The target was the UPF0178 protein BAB1_1980 from Alphaproteobacteria, modelled with this sequence: MENEPDTICILVDADACPVKAEIYRVAERHNLPVVIVANSFIAIPREAQRVERVVVSGNLDAADDWIAEHSRPGAVVVTADIPLASHALEKGASVIAPNGRIHTQSTIGNTLATRNLMDSLRSAGEVTGGPAPFAPKDRSAFLSALDLAIVRLKRAGFHAS

The starting design was a minibinder of 80 residues: MSIKEQIEKVKKLIKLILKALEHLNKWDEELEKDADDDHKEEIKQQMKINKKKRKKLRKMLKRHMKRLKKLKKELKKEKQ

Here is the predicted structure of the unmutated complex.
């Protein structure tokens, strides 16, 4: 199927994505296609009729590369990976994390700098306890962020296909 | 690990924490200058994240400042 440039689609970095059910629910409400991209098979619920699976093979970066290549204005990319988020933003996509964090081109540079500083602390032996685990309240934050991204795209002239 | 080596490790941690706090403060200043209605939610979200990170970093700083003070005392005793 050809990718129509004025349409909204959701591209999901599906390896370890805890919000797939939320994505399917929002996509159904807005009548939007979802592409689940993973290095291995991911089961898709029978009722999720507009969900396509893309299984990539090869190196560990193959799913990220696929998503970056298909990122464009009108795409909403869901990923926890900051380098992928940065690449997708350069392609004009809207990018959100599973915890509801919204990434923008104006904030992603400082987000990366913060990550690098925290990594330096860990390398110097700081016992930080690591990042907070995914929590139930993150589902609500994610739903709000995804809906906002879609509404903004509709206001910008993108539409359901 | 010697007392001197522990002191240098803690000093390195303190320097990195201070650098991260300075970075977050500068970032909040940038966010306040660039606020517009189209990005208001992202800016609000990011300032909240930065506030949480500063709070954690200040706790780490206090812990390491106390540890450094103890280590310096211990080193002074060792030299006597």
């Amino acid at each position: 199927m050809e990718n129509e440039p004025d349409t909204i689609c959701i591209l999901v970095d599906a390896d370890a994505c805890p919000v797939k059910a939320e994505i399917y629910r929002v996509a159904e409400r807005h009548n939007l296609p979802v592409v689940i991209v993973a290095n291995s098979f991911i089961a898709i619920p029978r009722e999720a009729q507009r969900v396509e699976r893309v299984v990539v093979s090869g190196n560990l970066d193959a799913a990220d590369d696929w998503i970056a290549e298909h990122s464009r204005p009108g795409a909403v990319v869901v990923t926890a990976d900051i380098p992928l988020a940065s690449h997708a933003l350069e392609k004009g996509a809207s990018v959100i994390a599973p915890n509801g964090r919204i990434h923008t081109q104006s904030t992603i540079g400082n987000t990366l700098a913060t990550r690098n500083l925290m990594d330096s602390l860990r390398s110097a032996g700081e016992v930080t306890g690591g990042p907070a685990p995914f929590a139930p309240k993150d589902r609500s934050a994610f739903l709000s962020a995804l809906d906002l991204a879609i509404v903004r795209l509709k206001r910008a002239g993108f539409h359901a296909s | 690990m010697s007392i001197k080596e522990q002191i240098e490790k803690v000093k390195k941690l303190i320097k990195l924490i201070l650098k991260a706090l300075e970075h977050l403060n500068k970032w909040d200043e940038e966010l306040e200058k660039d606020a517009d209605d189209d990005h208001k939610e992202e800016i609000k979200q990011q300032m909240k994240i930065n506030k949480k990170k500063r709070k954690k970093l200040r706790k780490m700083l206090k812990r390491h400042m106390k540890r450094l003070k103890k280590l310096k005392k211990e080193l002074k005793k060792e030299k006597q």

The site centred on a helical stretch of the target, polar at Thr107, Asn110 and Thr114 and hydrophobic at Leu117, Met118 and Leu121. It was flanked by Arg101, Ile102 and Arg152 on one side and by a loop bearing Glu126 on the other. The binder covered this surface with two helices joined by a loop. Throughout, residues numbered 100 or higher are the target's, and the rest are the binder's. All structures and judgements of binding described here came from computation, not from experiment.

The first variant changed lysine 19 to glutamate, and the modelled interface was essentially unchanged. Both side chains lay against target Leu117, suggesting that this contact used their aliphatic stems and depended little on charge. The starting design was retained.

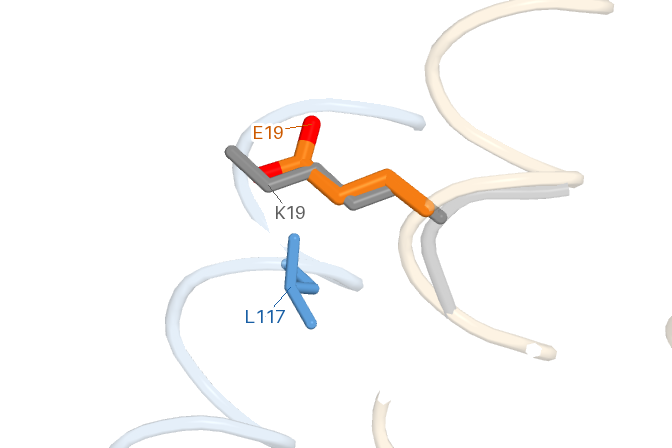
Lysine 19 to glutamate beside target Leu117, with the old side chain in gray, the new one in orange and target residues in blue. Each close-up shows one of several predicted models, with close polar atoms joined by dashes; the description keeps to bonds found in a majority of the models.

When leucine 13 to methionine, glutamate 30 to proline and aspartate 38 to glycine were combined, the modelled interface deteriorated sharply. Met13 still met target Ala124 and Glu126, but the hydrogen bonds from position 30 to Asn110 and from the position 38 backbone to Arg152 disappeared. Binder Leu16 and Lys19 also lost their packing. Proline may have distorted the first helix, although its effect was not isolated.

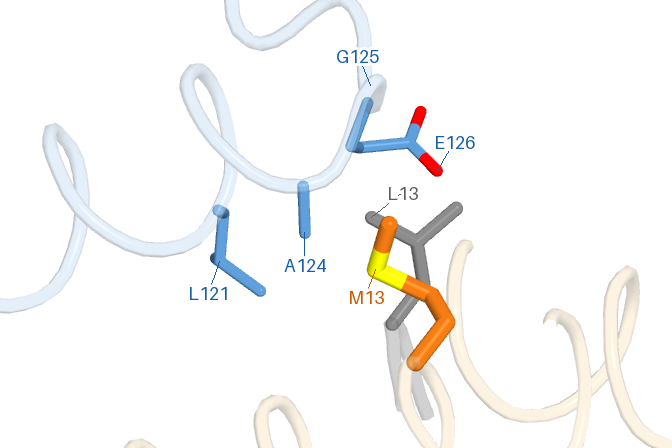
Leucine 13 to methionine, with target Leu121, Ala124 and Glu126.

Leucine 13 to asparagine, aspartate 38 to glycine and leucine 57 to alanine together made the modelled interface deteriorate severely. The binder could not be placed reliably, so no new contacts could be read. The leucines had rested on target Ala124, Glu126 and Met118, and stripping hydrophobic surface from both helices was a plausible cause.

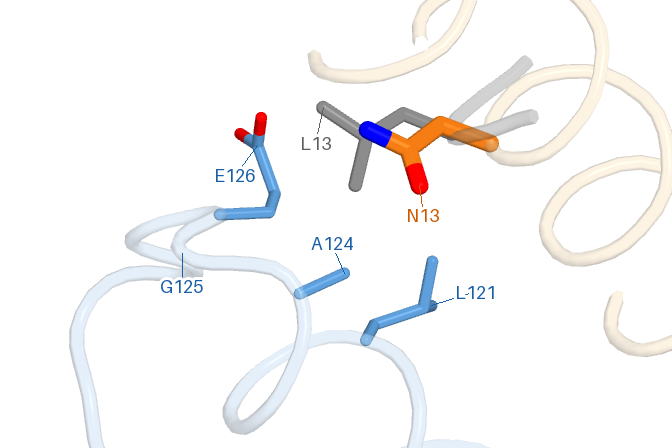
Leucine 13 to asparagine near target Leu121, Ala124 and Glu126.

With lysine 9 to aspartate, leucine 13 to asparagine and arginine 63 to glutamate, the modelled interface deteriorated greatly. Position 9 lost a marginal contact, Asn13 only grazed the target, and the salt bridge from Arg63 to target Glu126 was gone. Exchanging basic residues for acidic ones probably suited this acidic end of the site poorly.

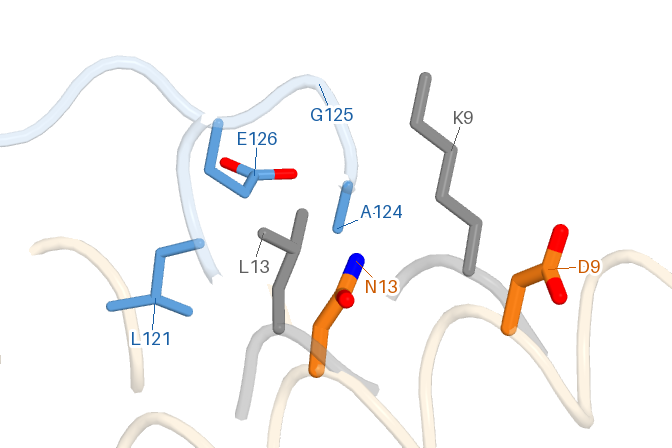
Leucine 13 to asparagine and lysine 9 to aspartate, with target Ala124, Gly125 and Glu126.

A variant in the second helix carried glutamate 41 to methionine, glutamine 45 to asparagine and glutamine 46 to lysine, and its modelled interface deteriorated. Met41 did not keep the contact with target Leu148, and the shorter Asn45 lost the hydrogen bonds to the backbone of Gly100 and Ile102. Where Gln46 had hydrogen-bonded to target Arg101, Lys46 brought a positive charge close to it, which was presumably repulsive.

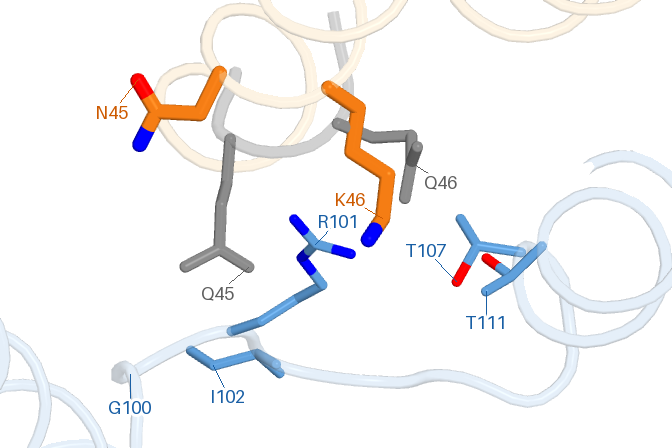
Glutamine 46 to lysine and glutamine 45 to asparagine beside target Gly100, Arg101 and Ile102.

Lysine 19 to proline, leucine 24 to asparagine and glutamate 42 to glycine produced a large deterioration of the modelled interface. Positions 19 and 24 left the target, while Gly42 gave up the salt bridge to Arg152 and most of the packing against Ile102 and Thr104. Since proline and glycine both tend to destabilize helices, the binder's fold may also have suffered.

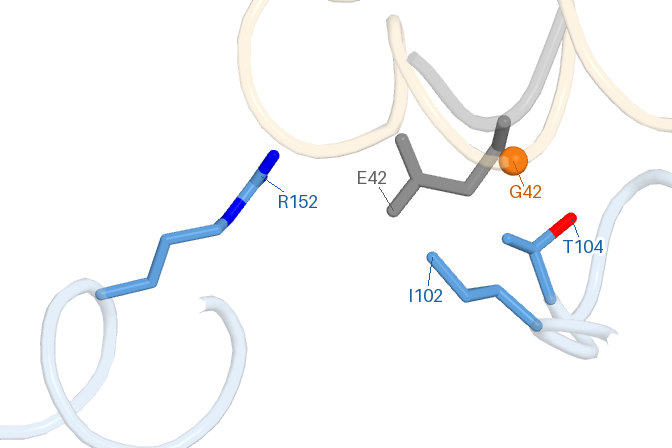
Glutamate 42 to glycine, with target Ile102, Thr104 and Arg152.

Glutamine 46 to glutamate was tested alone, and the modelled interface improved. The hydrogen bond to target Arg101 became a salt bridge, and the side chain also settled against Thr107. Because the two residues are nearly the same size, charge complementarity was the likely reason, consistent with the earlier result for the variant containing Lys46. This became the best design so far, and Glu46 was carried forward.

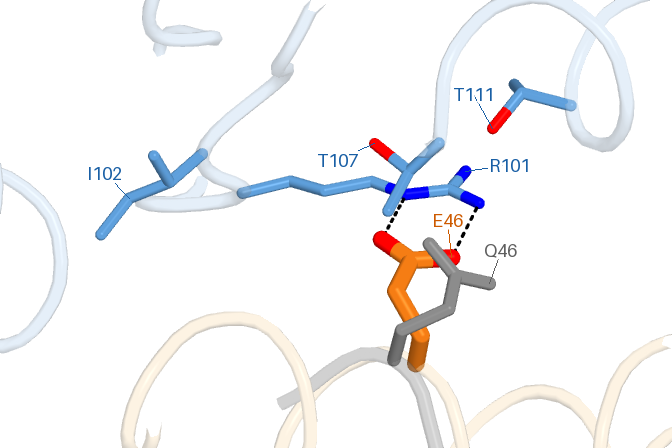
Glutamine 46 to glutamate beside target Arg101 and Thr107.

On that background, leucine 13 to isoleucine, lysine 15 to alanine and leucine 16 to isoleucine left the modelled interface about the same, and were not kept. Ile16 preserved the packing against target Ser120 and Leu121, Ile13 made lighter contact than leucine had, and position 15 stayed out of the interface. This patch apparently tolerated a change of shape when hydrophobic bulk was conserved.

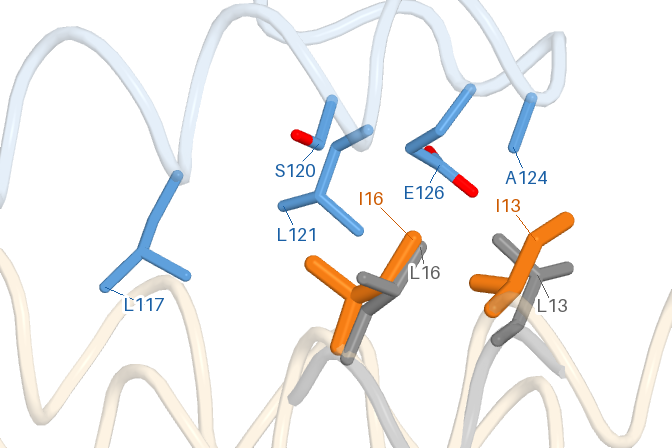
Leucine 16 to isoleucine and leucine 13 to isoleucine, with target Ser120, Leu121 and Ala124.

Changing aspartate 38 to glutamate made no appreciable difference to the modelled interface. This loop residue bonded to target Arg152 through its backbone in both designs, which probably explained why side-chain length mattered so little. Aspartate was retained.

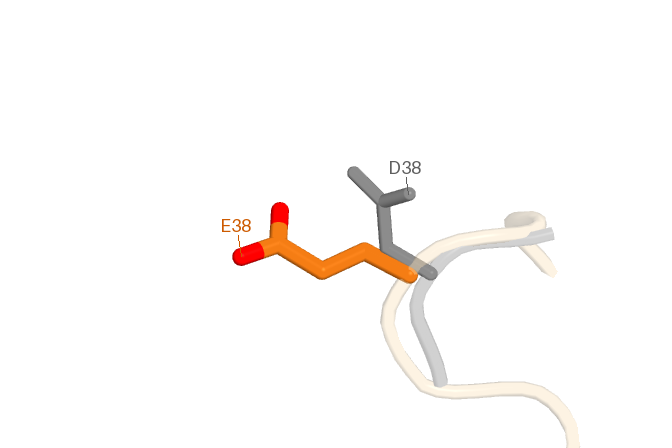
Aspartate 38 to glutamate, with no target residue near enough to be drawn.

The next variant joined leucine 16 to alanine, tryptophan 27 to phenylalanine and leucine 57 to isoleucine, and the modelled interface deteriorated markedly. The binder shifted, placing Phe27 against target Ala113 and Thr114, whereas tryptophan had covered Thr107, Asn110 and Thr111. Ala16 scarcely reached Leu121, and binder Ile17 and Lys19 lost their packing. New contacts, including those of Ile57 with Met118 and Leu121, evidently did not compensate.

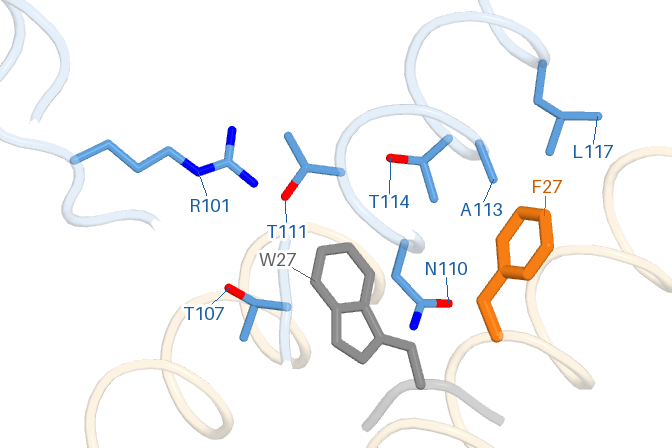
Tryptophan 27 to phenylalanine among target Thr107, Asn110, Thr111, Ala113 and Thr114.

After lysine 12 to arginine, leucine 16 to phenylalanine and arginine 63 to tyrosine, the modelled interface deteriorated substantially. Arg12 made no lasting contact, and Phe16 kept target Leu121 but not Ser120, while binder Ile17 lost Leu121, perhaps through crowding by the ring. Tyr63 could not replace the salt bridge to Glu126, again pointing to a role for positive charge there.

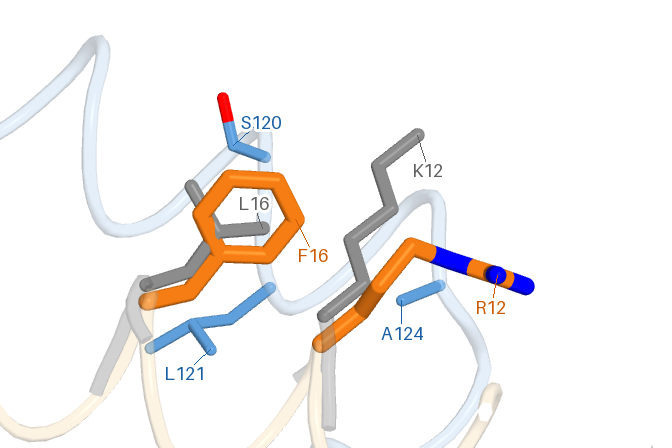
Leucine 16 to phenylalanine and lysine 12 to arginine, with target Ser120, Leu121 and Ala124.

Lysine 9 to tyrosine, leucine 24 to asparagine and aspartate 38 to histidine caused the modelled interface to deteriorate severely, leaving no dependable binding geometry. The old contacts explained little, being marginal or made through the backbone. One possibility was that Leu24 supported the binder's own fold in a way that polar asparagine could not.

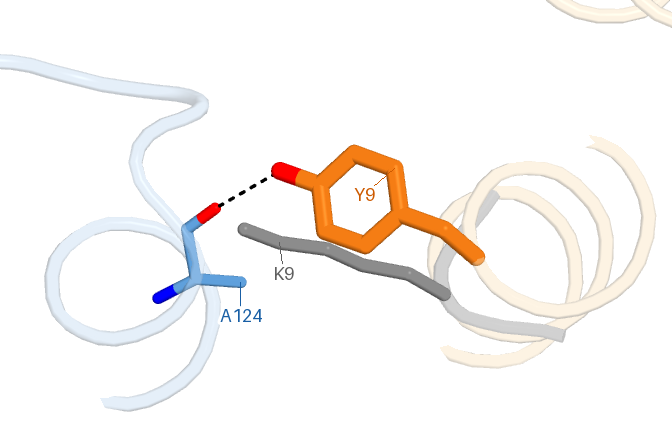
Lysine 9 to tyrosine near target Ala124.

For leucine 16 to glycine, leucine 31 to valine and glutamate 46 to leucine, the modelled interface also deteriorated greatly, and the binder's placement was uncertain. Leu31 had only brushed target Thr107. The likelier causes were removal of the side chain that covered Ser120 and Leu121 and of the charge that paired with Arg101.

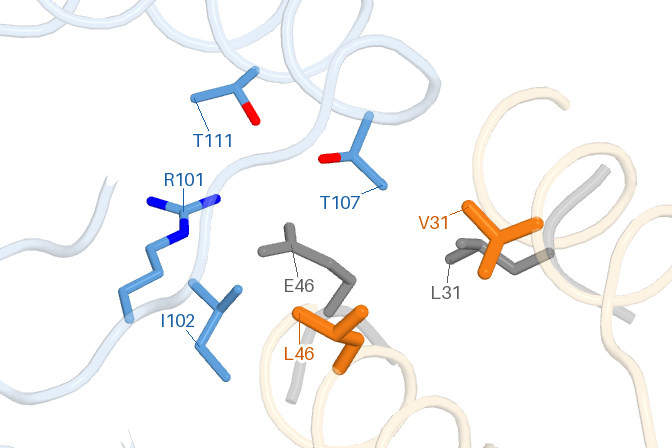
Glutamate 46 to leucine and leucine 31 to valine, superimposed on the earlier design's pose, with target Arg101 and Thr107.

With tryptophan 27 to phenylalanine, glutamate 41 to proline and lysine 56 to arginine, the modelled interface improved. Phe27 kept only the contact with target Asn110, but binder His23 gained packing against Ala113 and a hydrogen bond to the Thr114 backbone. Pro41 rested on Leu148 near the start of the second helix, where proline is more easily accommodated than in mid-helix. The backbone bond to Arg152 passed from Asp38 to His39, and Arg56 made no stable contact. A subtle reseating of the binder may have been responsible, though no single mutation could be credited. All three were carried forward with Glu46 in the best design so far.

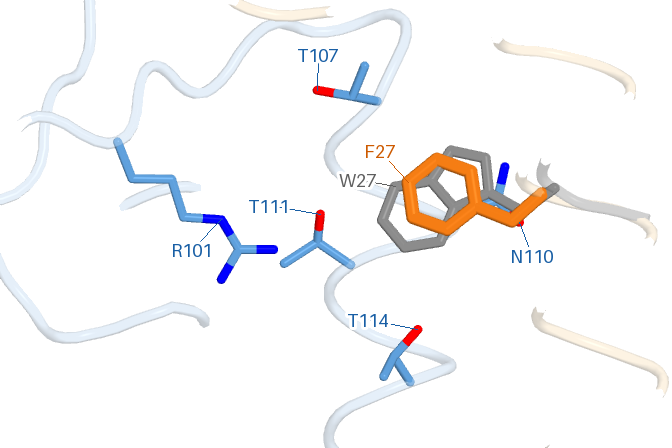
Tryptophan 27 to phenylalanine, with target Thr107, Asn110, Thr111 and Thr114.

Lysine 19 to asparagine, phenylalanine 27 to tyrosine and leucine 31 to serine followed, and the modelled interface deteriorated sharply. Tyr27 remained on target Asn110, but Asn19 lost Leu117 and Ser31 no longer reached Thr107. Binder His23 lost its hydrogen bonds to Thr114 and the Asn110 backbone. His23 and Glu46 formed other hydrogen bonds, which seemed to be inadequate substitutes.

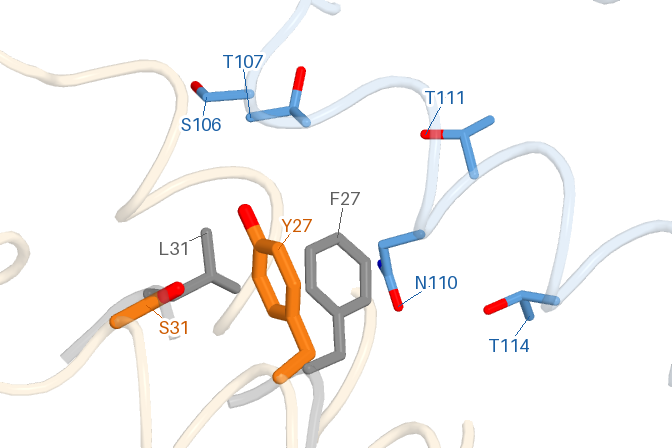
Phenylalanine 27 to tyrosine and leucine 31 to serine near target Thr107, Asn110 and Thr114.

The single mutation leucine 57 to phenylalanine made the modelled interface deteriorate markedly. The ring reached target Leu121 as well as Met118, yet binder Met60 lost Thr128 and His23 lost its bond to the Thr114 backbone. The extra bulk probably altered how the helices sat on the target, so that a local gain in contact came at a cost elsewhere.

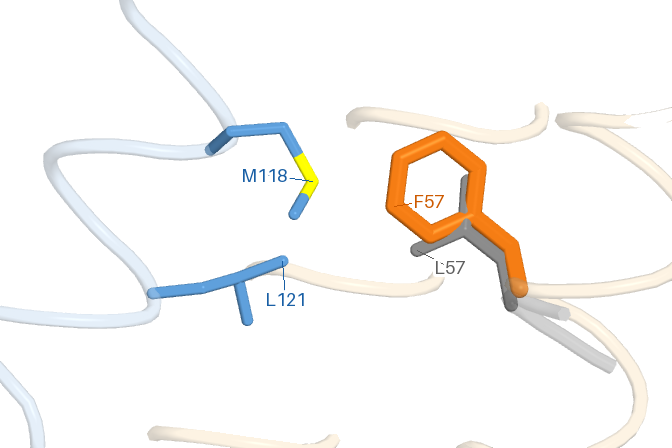
Leucine 57 to phenylalanine beside target Met118 and Leu121.

With alanine 20 to valine, the modelled interface held roughly steady. Valine added target Leu121 to the existing contact with Leu117, while binder Leu57 lost Met118 and His39 lost its bond to Arg152. Gains and losses appeared to cancel, and alanine was kept.

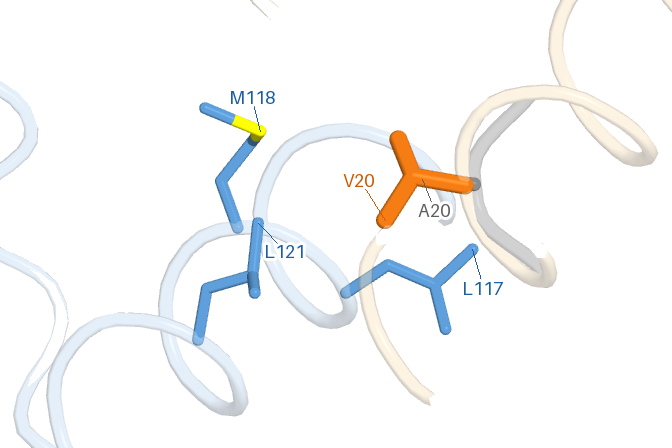
Alanine 20 to valine among target Leu117, Met118 and Leu121.

When leucine 16 to serine was introduced alone, the modelled interface deteriorated greatly. Leucine had covered target Ser120 and Leu121, whereas the small, polar serine only skimmed Leu121, and binder Leu13, His23 and His39 also lost contacts. This isolated the importance of position 16. Together with the isoleucine, alanine, phenylalanine and glycine variants, it suggested a need for an aliphatic side chain of about leucine's size.

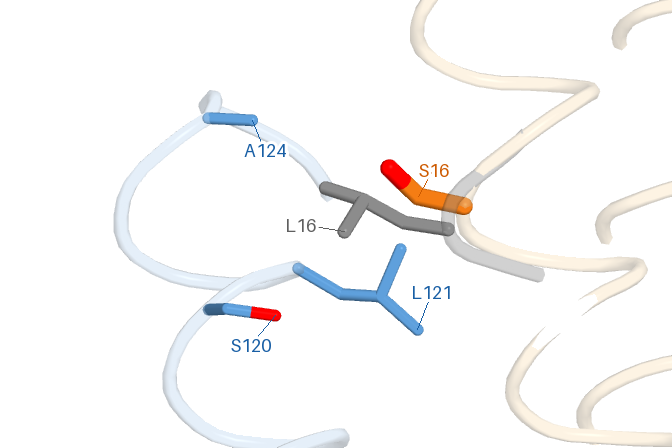
Leucine 16 to serine, with target Ser120, Leu121 and Ala124.

The best design overall thus carried tryptophan 27 to phenylalanine, glutamate 41 to proline, glutamine 46 to glutamate and lysine 56 to arginine. Its modelled interface was greatly improved over the start and was predicted with confidence.

Its sequence was: MSIKEQIEKVKKLIKLILKALEHLNKFDEELEKDADDDHKPEIKQEMKINKKKRKRLRKMLKRHMKRLKKLKKELKKEKQ

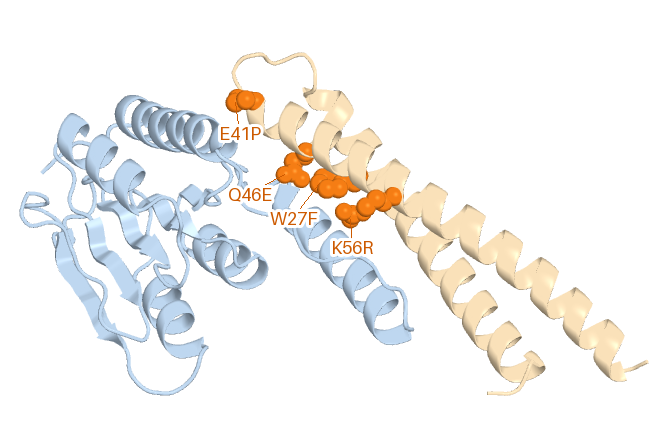
The final complex, with the target in pale blue, the binder in pale orange and side chains that differ from the start as orange spheres.

The predictions favored a binder that met target Leu117, Met118 and Leu121 with aliphatic side chains of moderate size: leucine or isoleucine at positions 13 and 16, isoleucine at 17, alanine or valine at 20 and leucine at 57. Position 19 accepted a long side chain of either charge. Along the polar part of the target helix, the preferred arrangement had His23 hydrogen-bonded to Asn110 and Thr114, with Phe27 and Glu30 alongside, although Phe27 was favored only in combination with Pro41 and Arg56.

On the flanks, the predictions favored complementary charges, most clearly Glu46 against target Arg101. Evidence from combined mutations also supported keeping Glu42 against Arg152, Arg63 against Glu126, and Gln45 within reach of the target backbone. The clearest things to avoid were a small polar residue at 16 and an aromatic ring at 57. Less directly, the predictions argued against positive charge at 46, asparagine in place of Leu13 or Leu24, and proline in the body of the first helix.